The target is a DUF1893 domain-containing protein from Caldiarchaeum subterraneum.

Target sequence: MKNSEAGLELLLYDEKAELSKVATRLKEFFMIADDGTVLLKKVYPQGMGRLLVYMIGRVAAKIMGRVSESSFTLGELTLLTGLRGDQLEQLLAANPYIVYVGHGRYRLNTLYLSKILDELQKLYITEQE

Starting minibinder: NDEEEEEEEVIEEALIVLREVERSYPEGSAEFNRIYARAMRLFRDEDYEGFREALEEAMRAIQ

The two are predicted to dock like this:
């Protein structure tokens, strides 16, 4: 198995390493409680920015072994956004950073962590000033 | 199906409460974080009885 797949190991994505690269920046947005829940550190405008903070937090909690899944159910996303049905699904489908992974579940595409944080910092600075 | 209908009822009740939490507490406040984190945890664990209780407590605290 491992020997026959040596060349394919170059295709493995190391999500923990990617999250670690931005960990210092993440401290400005949230903390993770012992039970894996996300605690916001700032006032965020309701909307996609806040949702993305929660989604990054879920990835962090999963990597820290506090939750078993980095994905969210549609029900969880309804609770976090206050939107539901087709409106919520259209919002999710329109966001390039969110991936549908089947069975009504969505997760953050962590390849874009740095870009997402750049955008969140822009939104935060603009709305606070 | 029956599981989806129960979840939908629980969510609909919760959105009313969470809307009031949004109006009552700033994001990042201890109260907001406590209510949202507890509710999301209980919902994720499919503990709908605990979820409803947590939201009822939150509504009473607002009142």
């Amino acid at each position: 198995m491992k020997n026959s797949e040596a060349g394919l190991e170059l295709l493995l994505y190391d999500e923990k390493a990617e999250l670690s690269k931005v960990a210092t920046r993440l401290k400005e947005f949230f903390m993770i409680a012992d039970d894996g829940t996300v605690l916001l550190k700032k006032v965020y405008p309701q909307g996609m920015g806040r949702l993305l903070v929660y989604m990054i937090g879920r990835v962090a909690a999963k990597i820290m072994g506090r939750v078993s899944e980095s994905s969210f159910t549609l029900g969880e996303l309804t609770l976090l956004t206050g939107l539901r049905g087709d409106q919520l699904e259209q919002l999710l489908a329109a966001n390039p950073y969110i991936v549908y992974v089947g069975h009504g579940r969505y997760r953050l595409n962590t390849l874009y962590l740095s870009k997402i944080l750049d955008e969140l910092q822009k939104l935060y600075i603009t709305e606070q000033e | 199906n029956d599981e989806e209908e129960e979840e939908e009822e629980v969510i609909e009740e919760a959105l009313i409460v969470l809307r009031e939490v949004e109006r009552s507490y700033p994001e990042g406040s201890a109260e907001f974080n406590r209510i949202y984190a507890r509710a999301m945890r209980l919902f994720r664990d499919e503990d709908y009885e605990g979820f409803r209780e947590a939201l009822e407590e939150a509504m009473r605290a607002i009142q």

All structures and binding effects here come from computation, not measurement.

With valine in place of Leu15 and aspartate in place of Glu27, can the binder outdo the starting design? No, it is predicted to fall short. Leu15 rests against the target's Thr78 and Arg84, whereas valine only grazes Thr78 and Gly82. Aspartate gives up Glu27's packing and its salt bridge to target Arg50. Both side chains are shorter, so lost reach is a plausible cause.

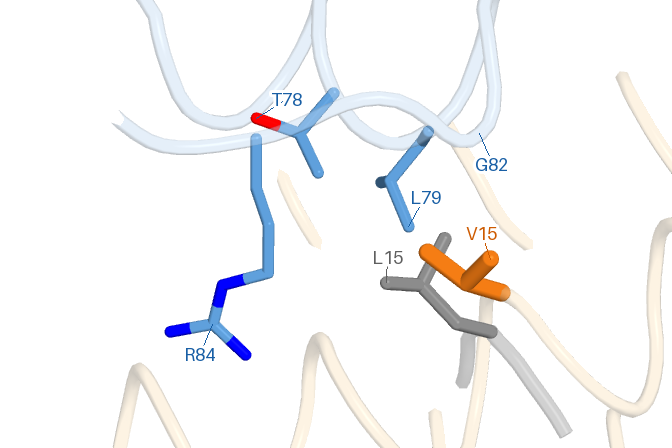
Valine in place of Leu15 near Thr78, Leu79, Gly82 and Arg84, with the old side chain gray, the new one orange and target residues blue. Here and below, any dashes link polar atoms that lie close in one sampled model; the discussion ignores those that don't recur across predictions.

How about lysine in place of Glu7 and alanine in place of Leu15: better, worse or equivalent? Much worse, by prediction. Binder position 7 has little contact either way, but alanine's methyl group hardly reaches the target's Thr78 and Leu79. The salt bridge from binder Glu27 to target Arg50 also disappears.

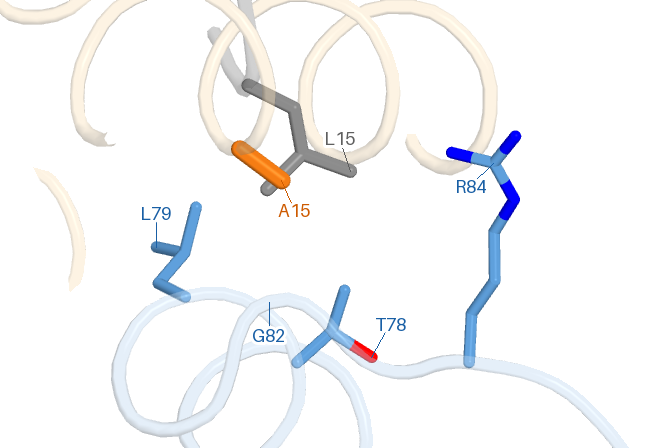
Alanine in place of Leu15, with the target's Thr78, Leu79, Gly82 and Arg84.

Would you keep or drop a variant with valine in place of Leu18 and methionine in place of Gly28? Drop it; predicted binding suffers badly. Leu18 lies against target Leu79, and Gly28 sits in a loop skimming target Leu40 and Lys42. The variant cannot be placed reliably on the target, so its contacts offer no explanation.

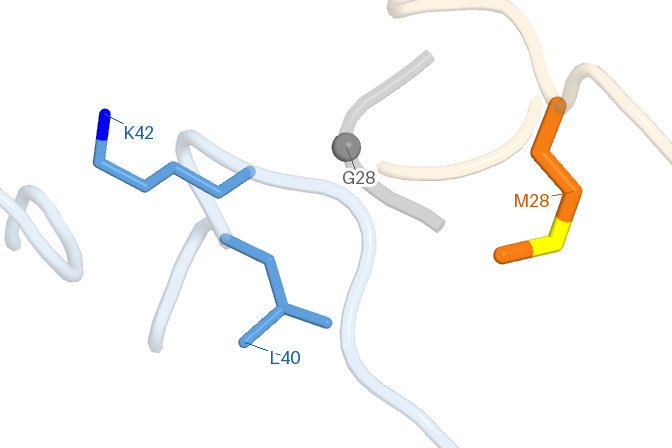
Methionine in place of Gly28, laid onto the earlier design's pose beside target Leu40 and Lys42.

Is binding worse with aspartate in place of Glu12, methionine in place of Phe43 and isoleucine in place of Arg44? Yes, it is expected to be far worse. In the starting design, Glu12 pairs with target Arg84, Phe43 covers target Gly75, Glu76 and Leu79, and Arg44 hydrogen-bonds to the backbone of target Asp35. No trustworthy pose emerges to show which of these survive.

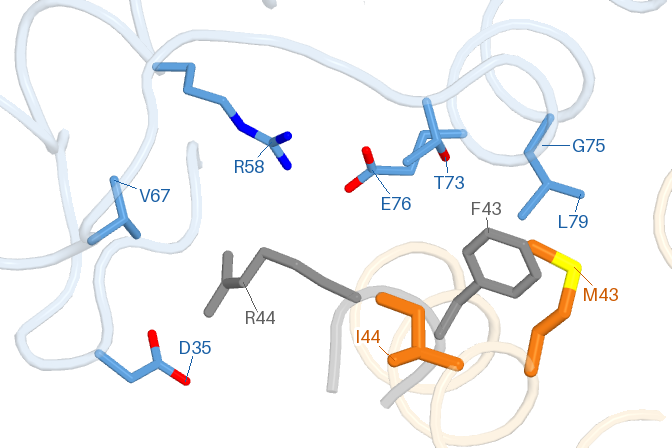
Methionine in place of Phe43 and isoleucine in place of Arg44, near target Asp35, Arg58, Gly75, Glu76 and Leu79.

Does the binder hold on as well with valine in place of Leu15, histidine in place of Phe43 and lysine in place of Arg44? No, its modelled hold is much weaker. Valine trades the target's Thr78 and Arg84 for Gly82. Histidine, smaller and more polar than phenylalanine, keeps target Gly75 and Leu79 but loses Glu76, and lysine finds no lasting partner. Any of these losses could contribute.

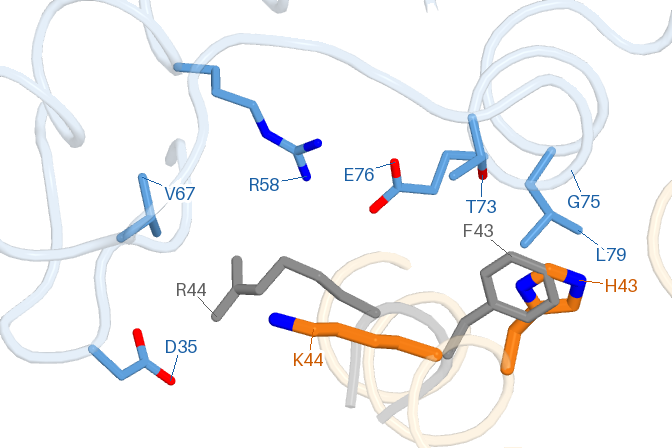
Histidine in place of Phe43 and lysine in place of Arg44, near target Asp35, Arg58, Gly75, Glu76 and Leu79.

Can glutamate in place of Tyr36 and isoleucine in place of Ala37 beat the current lead, still the starting design? No, the prediction falls far short. Glutamate exchanges packing on target Leu80 for a salt bridge to Arg50, and isoleucine reaches target Leu40 and Tyr54 instead of Thr37. Binder Glu22 loses its own bridge to Arg50, however, so the new charge may merely displace an existing partner.

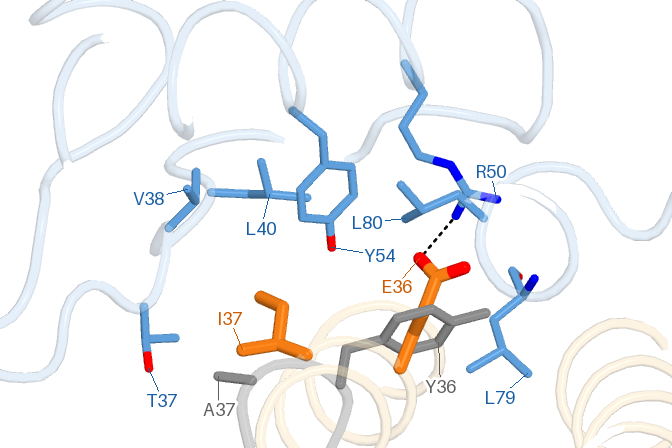
Glutamate in place of Tyr36 and isoleucine in place of Ala37, near target Thr37, Leu40, Arg50, Tyr54 and Leu80.

Take glycine in place of Ala14, proline in place of Ser29 and lysine in place of Glu46: better, worse or equivalent? Better in predicted binding, and all three carry forward into the current lead. Serine has no stable contact, whereas proline nestles against the target's Lys41 and Lys42. It sits at the start of the second helix, where its rigid ring is generally well tolerated. Binder Glu22 gains target Pro45 and the Gln46 backbone, although binder Leu18 leaves target Leu79 and Glu27 loses its salt bridge. The other two replaced positions have little or no contact, so proline is the likeliest contributor, but this step does not isolate it.

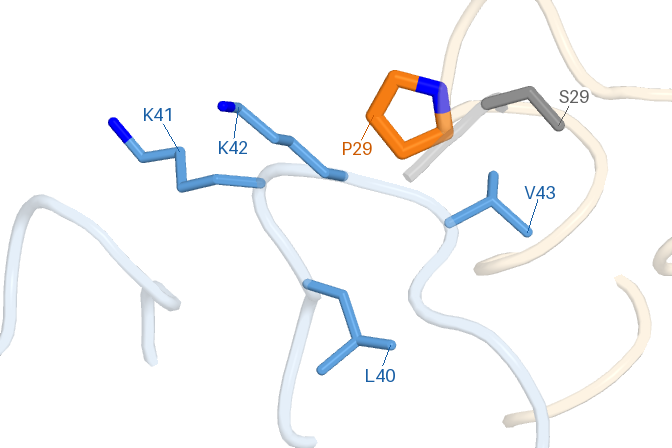
Proline in place of Ser29, with the target's Leu40, Lys41, Lys42 and Val43.

Would you keep tyrosine in place of Phe32, lysine in place of Met40 and threonine in place of Arg44? Drop them; computed binding deteriorates sharply. In the current lead, Phe32 lies on target Leu40 and Val43, Met40 on target Glu76, Leu79 and Leu80, and Arg44 on target Arg58 and Glu76. A charge among those leucines could be costly, but the variant's pose is too uncertain to tell.

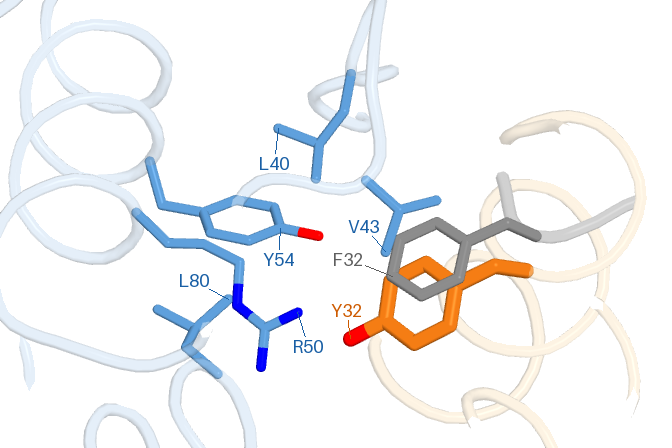
Tyrosine in place of Phe32, with the target's Leu40, Val43, Arg50, Tyr54 and Leu80.

Is the binder worse with alanine in place of Gly14, glutamate in place of Pro29 and glutamine in place of Asn33? Yes, far worse in the model. Restoring alanine changes little locally. Glutamate loses proline's contacts with the target's Lys41 and Lys42, despite its opposite charge. Glutamine loses asparagine's packing on target Leu39 and its hydrogen bond to the Leu40 backbone, suggesting that the amide's exact reach matters.

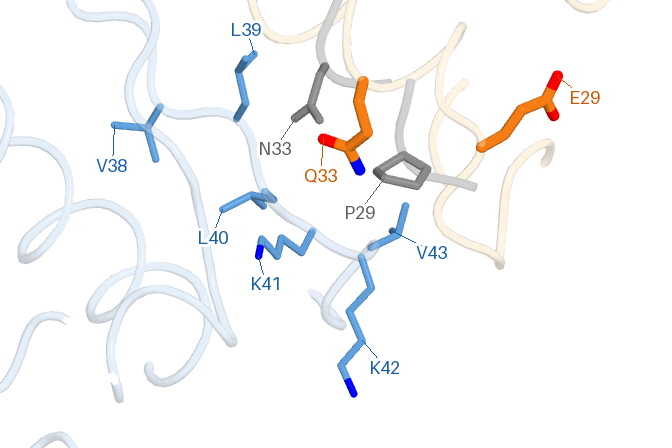
Glutamine in place of Asn33 and glutamate in place of Pro29, along target Val38 to Val43.

With aspartate in place of Glu22 and tyrosine in place of Phe32, does the binder hold on as well? No, it is predicted to hold less well. Aspartate still bridges to target Arg50 and hydrogen-bonds to Gln46, but no longer rests on Pro45. Tyrosine gains a hydrogen bond to target Arg50 while leaving Leu40 and Val43. The polar gain apparently fails to repay the lost nonpolar packing.

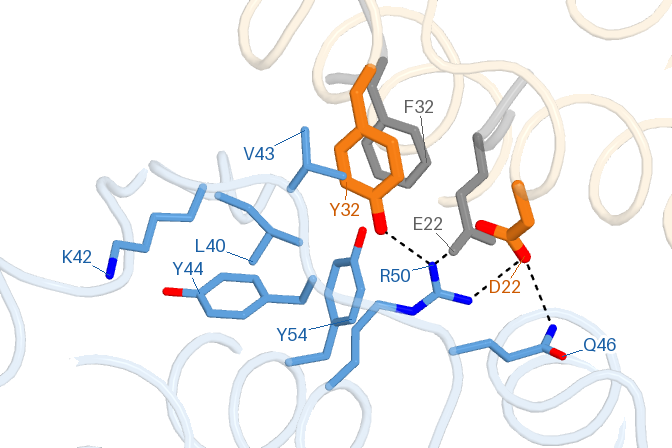
Aspartate in place of Glu22 and tyrosine in place of Phe32, near target Leu40, Val43, Gln46 and Arg50.

Can a variant with glycine in place of Phe32 and lysine in place of Arg44 out-bind the current lead? No, it is expected to trail by a wide margin. Lysine keeps arginine's neighbors, target Arg58 and Glu76, and adds Val67. Glycine leaves nothing to cover target Leu40 and Val43, and binder Pro29 loses both its lysine contacts. The missing ring seems the likelier cause.

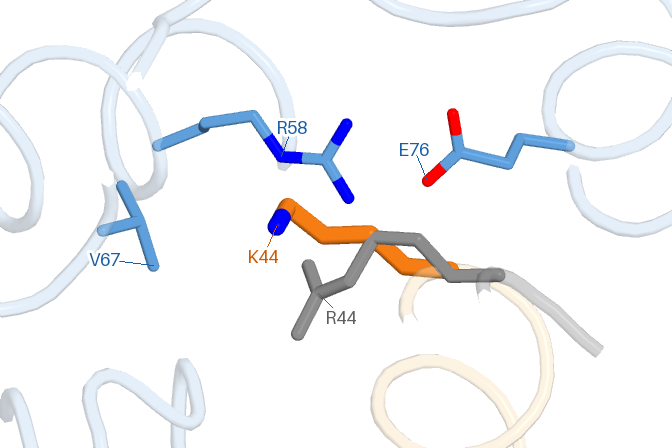
Lysine in place of Arg44, with the target's Arg58, Val67 and Glu76.

Consider methionine in place of Ile11, aspartate in place of Glu12 and leucine in place of Ala37: better, worse or equivalent? Much worse, as computed. Methionine adds target Leu79 to Thr78, aspartate keeps the bridge to target Arg84, and leucine spreads from target Thr37 onto Val38, Leu39 and Tyr54. These contacts do not explain the result, though binder Glu22 slips off target Pro45 and binder Phe43 off target Glu76.

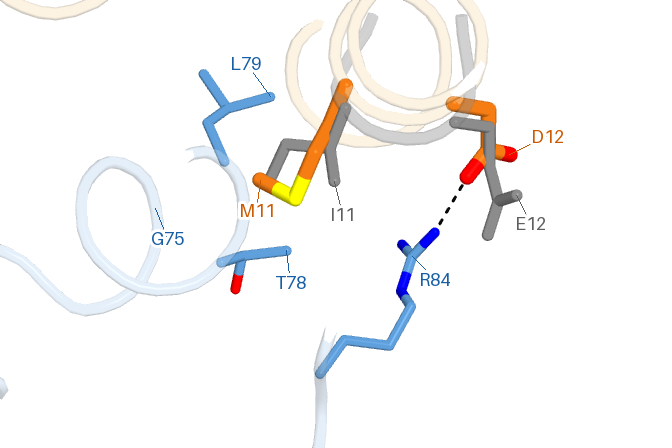
Methionine in place of Ile11 and aspartate in place of Glu12, near target Gly75, Thr78, Leu79 and Arg84.

Would you keep aspartate in place of Glu22 together with proline in place of Gly28? Drop them; predicted binding suffers. The binder shifts on the target, and aspartate retains none of glutamate's links to target Pro45, Gln46 and Arg50. The new proline, like glycine, just brushes target Val43, while binder Pro29 leaves the two lysines. Either a shorter acid or a stiffer loop could unsettle this end of the interface.

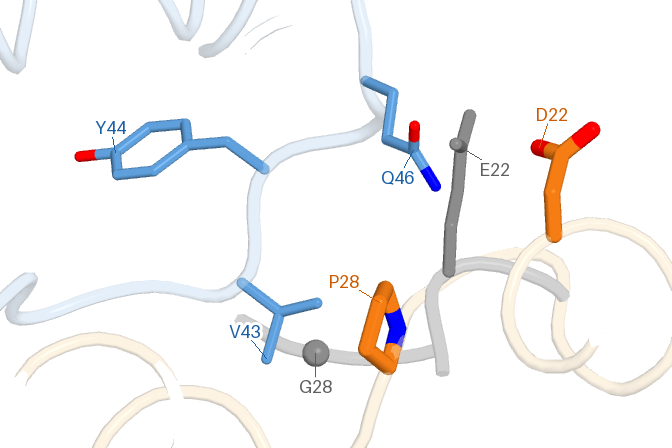
Aspartate in place of Glu22 and proline in place of Gly28 near target Val43, Tyr44 and Gln46, with the old binder laid onto the new pose.

Is binding worse with lysine in place of Glu12 and tryptophan in place of Met40? Yes, the prediction is far worse. Reversing the charge removes the salt bridge to target Arg84. Tryptophan keeps target Leu80 and reaches Phe72 but gives up Glu76 and Leu79, perhaps because its rigid rings cannot follow the surface as methionine does.

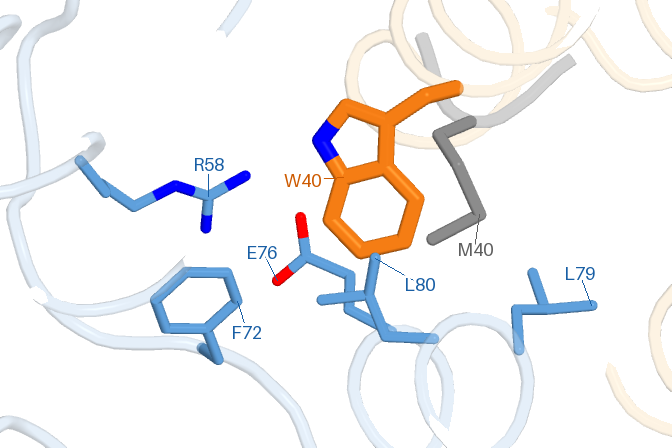
Tryptophan in place of Met40, with the target's Arg58, Phe72, Glu76, Leu79 and Leu80.

Does the hold last with alanine in place of Leu15, tyrosine in place of Phe32 and histidine in place of Asn33? No, the modelled hold is far weaker. Alanine keeps only a trace of leucine's contact with target Thr78 and Leu79, and tyrosine again abandons target Leu40 and Val43. Histidine leans on target Leu40 without asparagine's hydrogen bond to its backbone. Both ends of the interface thus appear to loosen.

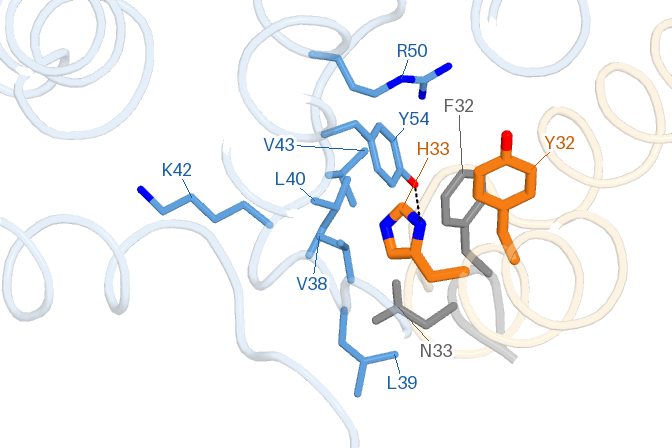
Histidine in place of Asn33 and tyrosine in place of Phe32, near target Leu39, Leu40, Val43, Arg50 and Tyr54.

Can leucine in place of Glu6 and isoleucine in place of Pro26 out-bind the current lead? Yes, they are predicted to, and both carry forward. Neither old residue has a lasting contact, nor does the new leucine. Isoleucine, however, reaches from the loop to target Val43, which binder Phe32 also touches, while binder Ala37 leaves target Thr37. Extending this nonpolar patch plausibly helps, though an indirect effect of leucine cannot be excluded.

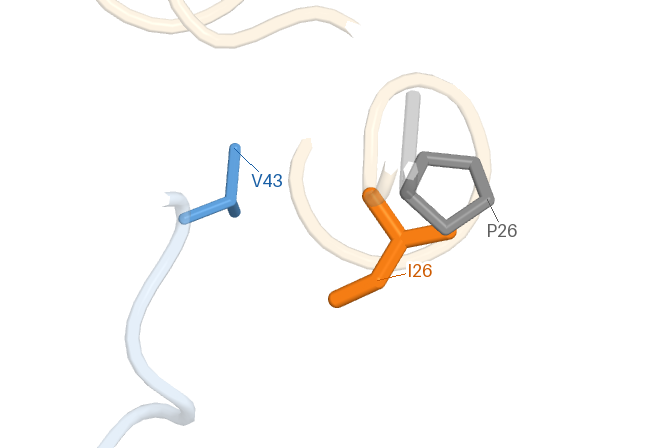
Isoleucine in place of Pro26, with the target's Val43.

What of lysine in place of Leu15 and glutamine in place of Phe43: better, worse or equivalent? Far worse, by prediction. Lysine keeps target Thr78 and Gly82 and hydrogen-bonds to the Leu83 backbone, but loses Leu79 and Arg84. Glutamine keeps target Gly75 and Leu79, trading packing on Glu76 for a backbone hydrogen bond. Burying polar groups means stripping away their water, a cost these new bonds may not recover.

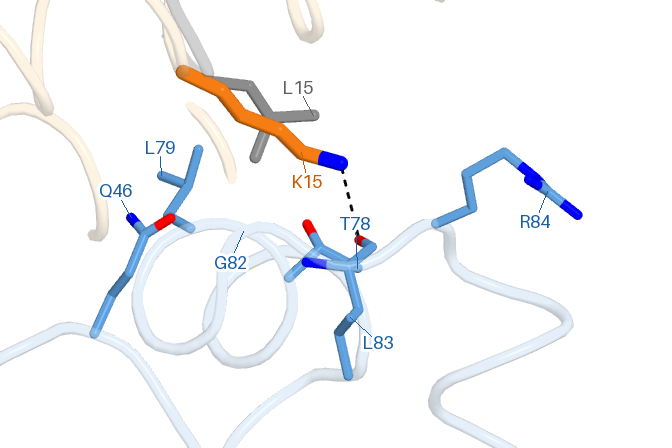
Lysine in place of Leu15, near target Thr78, Leu79, Gly82, Leu83 and Arg84.

Would you keep alanine in place of Val21, phenylalanine in place of Tyr36 and leucine in place of Met40? Drop them; expected binding suffers greatly. Binder position 21 stays clear of the target. Tyr36 in the current lead hydrogen-bonds to target Arg50 and the Leu79 backbone, and phenylalanine, lacking the hydroxyl, makes neither bond. Leucine keeps target Leu79 and finds Tyr54 but loses Glu76 and Leu80, so both sites may share the blame.

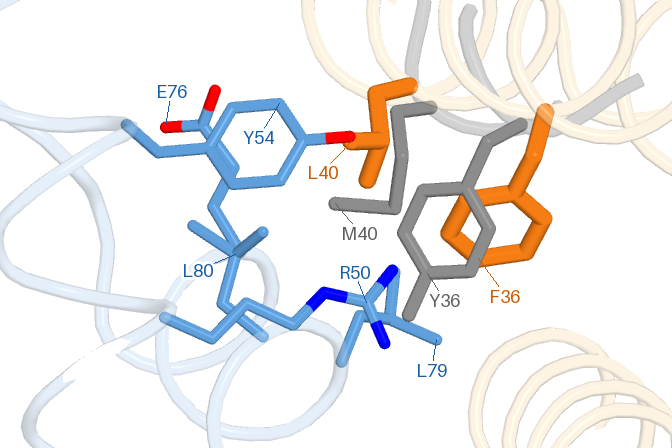
Leucine in place of Met40 and phenylalanine in place of Tyr36, near target Arg50, Tyr54, Glu76, Leu79 and Leu80.

Is the binder worse with tryptophan in place of Tyr25, leucine in place of Tyr36 and tryptophan in place of Phe51? Yes, it is computed to be far worse. Binder position 25 loses a faint touch on target Val43, and position 51 stays on target Leu79. Leucine lies against target Arg50 but cannot make tyrosine's hydrogen bonds, a likely cost, and binder Phe32 slips off target Leu40.

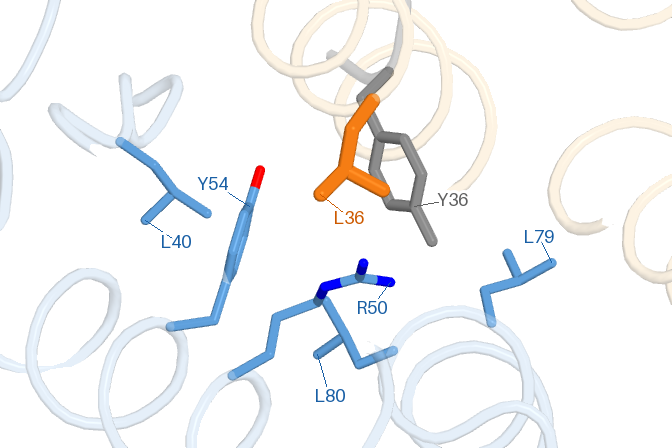
Leucine in place of Tyr36, with the target's Leu40, Arg50, Tyr54, Leu79 and Leu80.

The best design overall carries Leu6, Gly14, Ile26, Pro29 and Lys46. It has a confidently modelled interface and is predicted to bind far better than the start.

Final sequence: NDEEELEEEVIEEGLIVLREVERSYIEGPAEFNRIYARAMRLFRDKDYEGFREALEEAMRAIQ

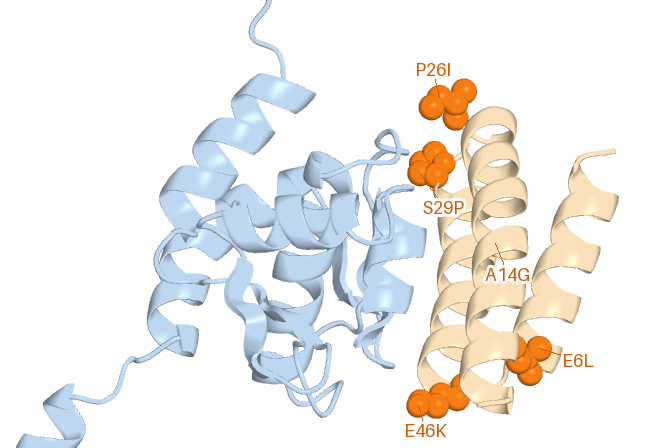
The final complex, with the target pale blue, the binder pale orange and the side chains that differ from the start as orange spheres.

What, then, does this target want? Since replacements always come in groups, each position's role is an inference. The predictions favor nonpolar cover over two patches. On the target's helix from Gly75 to Leu80, that means binder Ile11, Leu15, the flexible Met40 and the aromatic Phe43 and Phe51. Along target Leu40 to Val43, it means binder Phe32, joined by Ile26 and Pro29.

They also favor polar groups of the right length: binder Glu22 for target Gln46 and Arg50, Asn33 for the target Leu40 backbone, and the Tyr36 hydroxyl for target Arg50 and the Leu79 backbone. Binder Glu12 and Arg41 add salt bridges to target Arg84 and Asp35, and binder Arg44 lies against target Glu76, despite the like charge of Arg58 nearby.

The predictions disfavor variants that shrink binder Leu15 or Glu22, put polar side chains at 15 or 43, enlarge Ala37, or replace Phe32, Asn33, Tyr36 or Met40, even with close relatives. They favor keeping those contacts intact and adding nonpolar packing around the end of the first helix's connecting loop, from positions that previously had no steady hold on the target.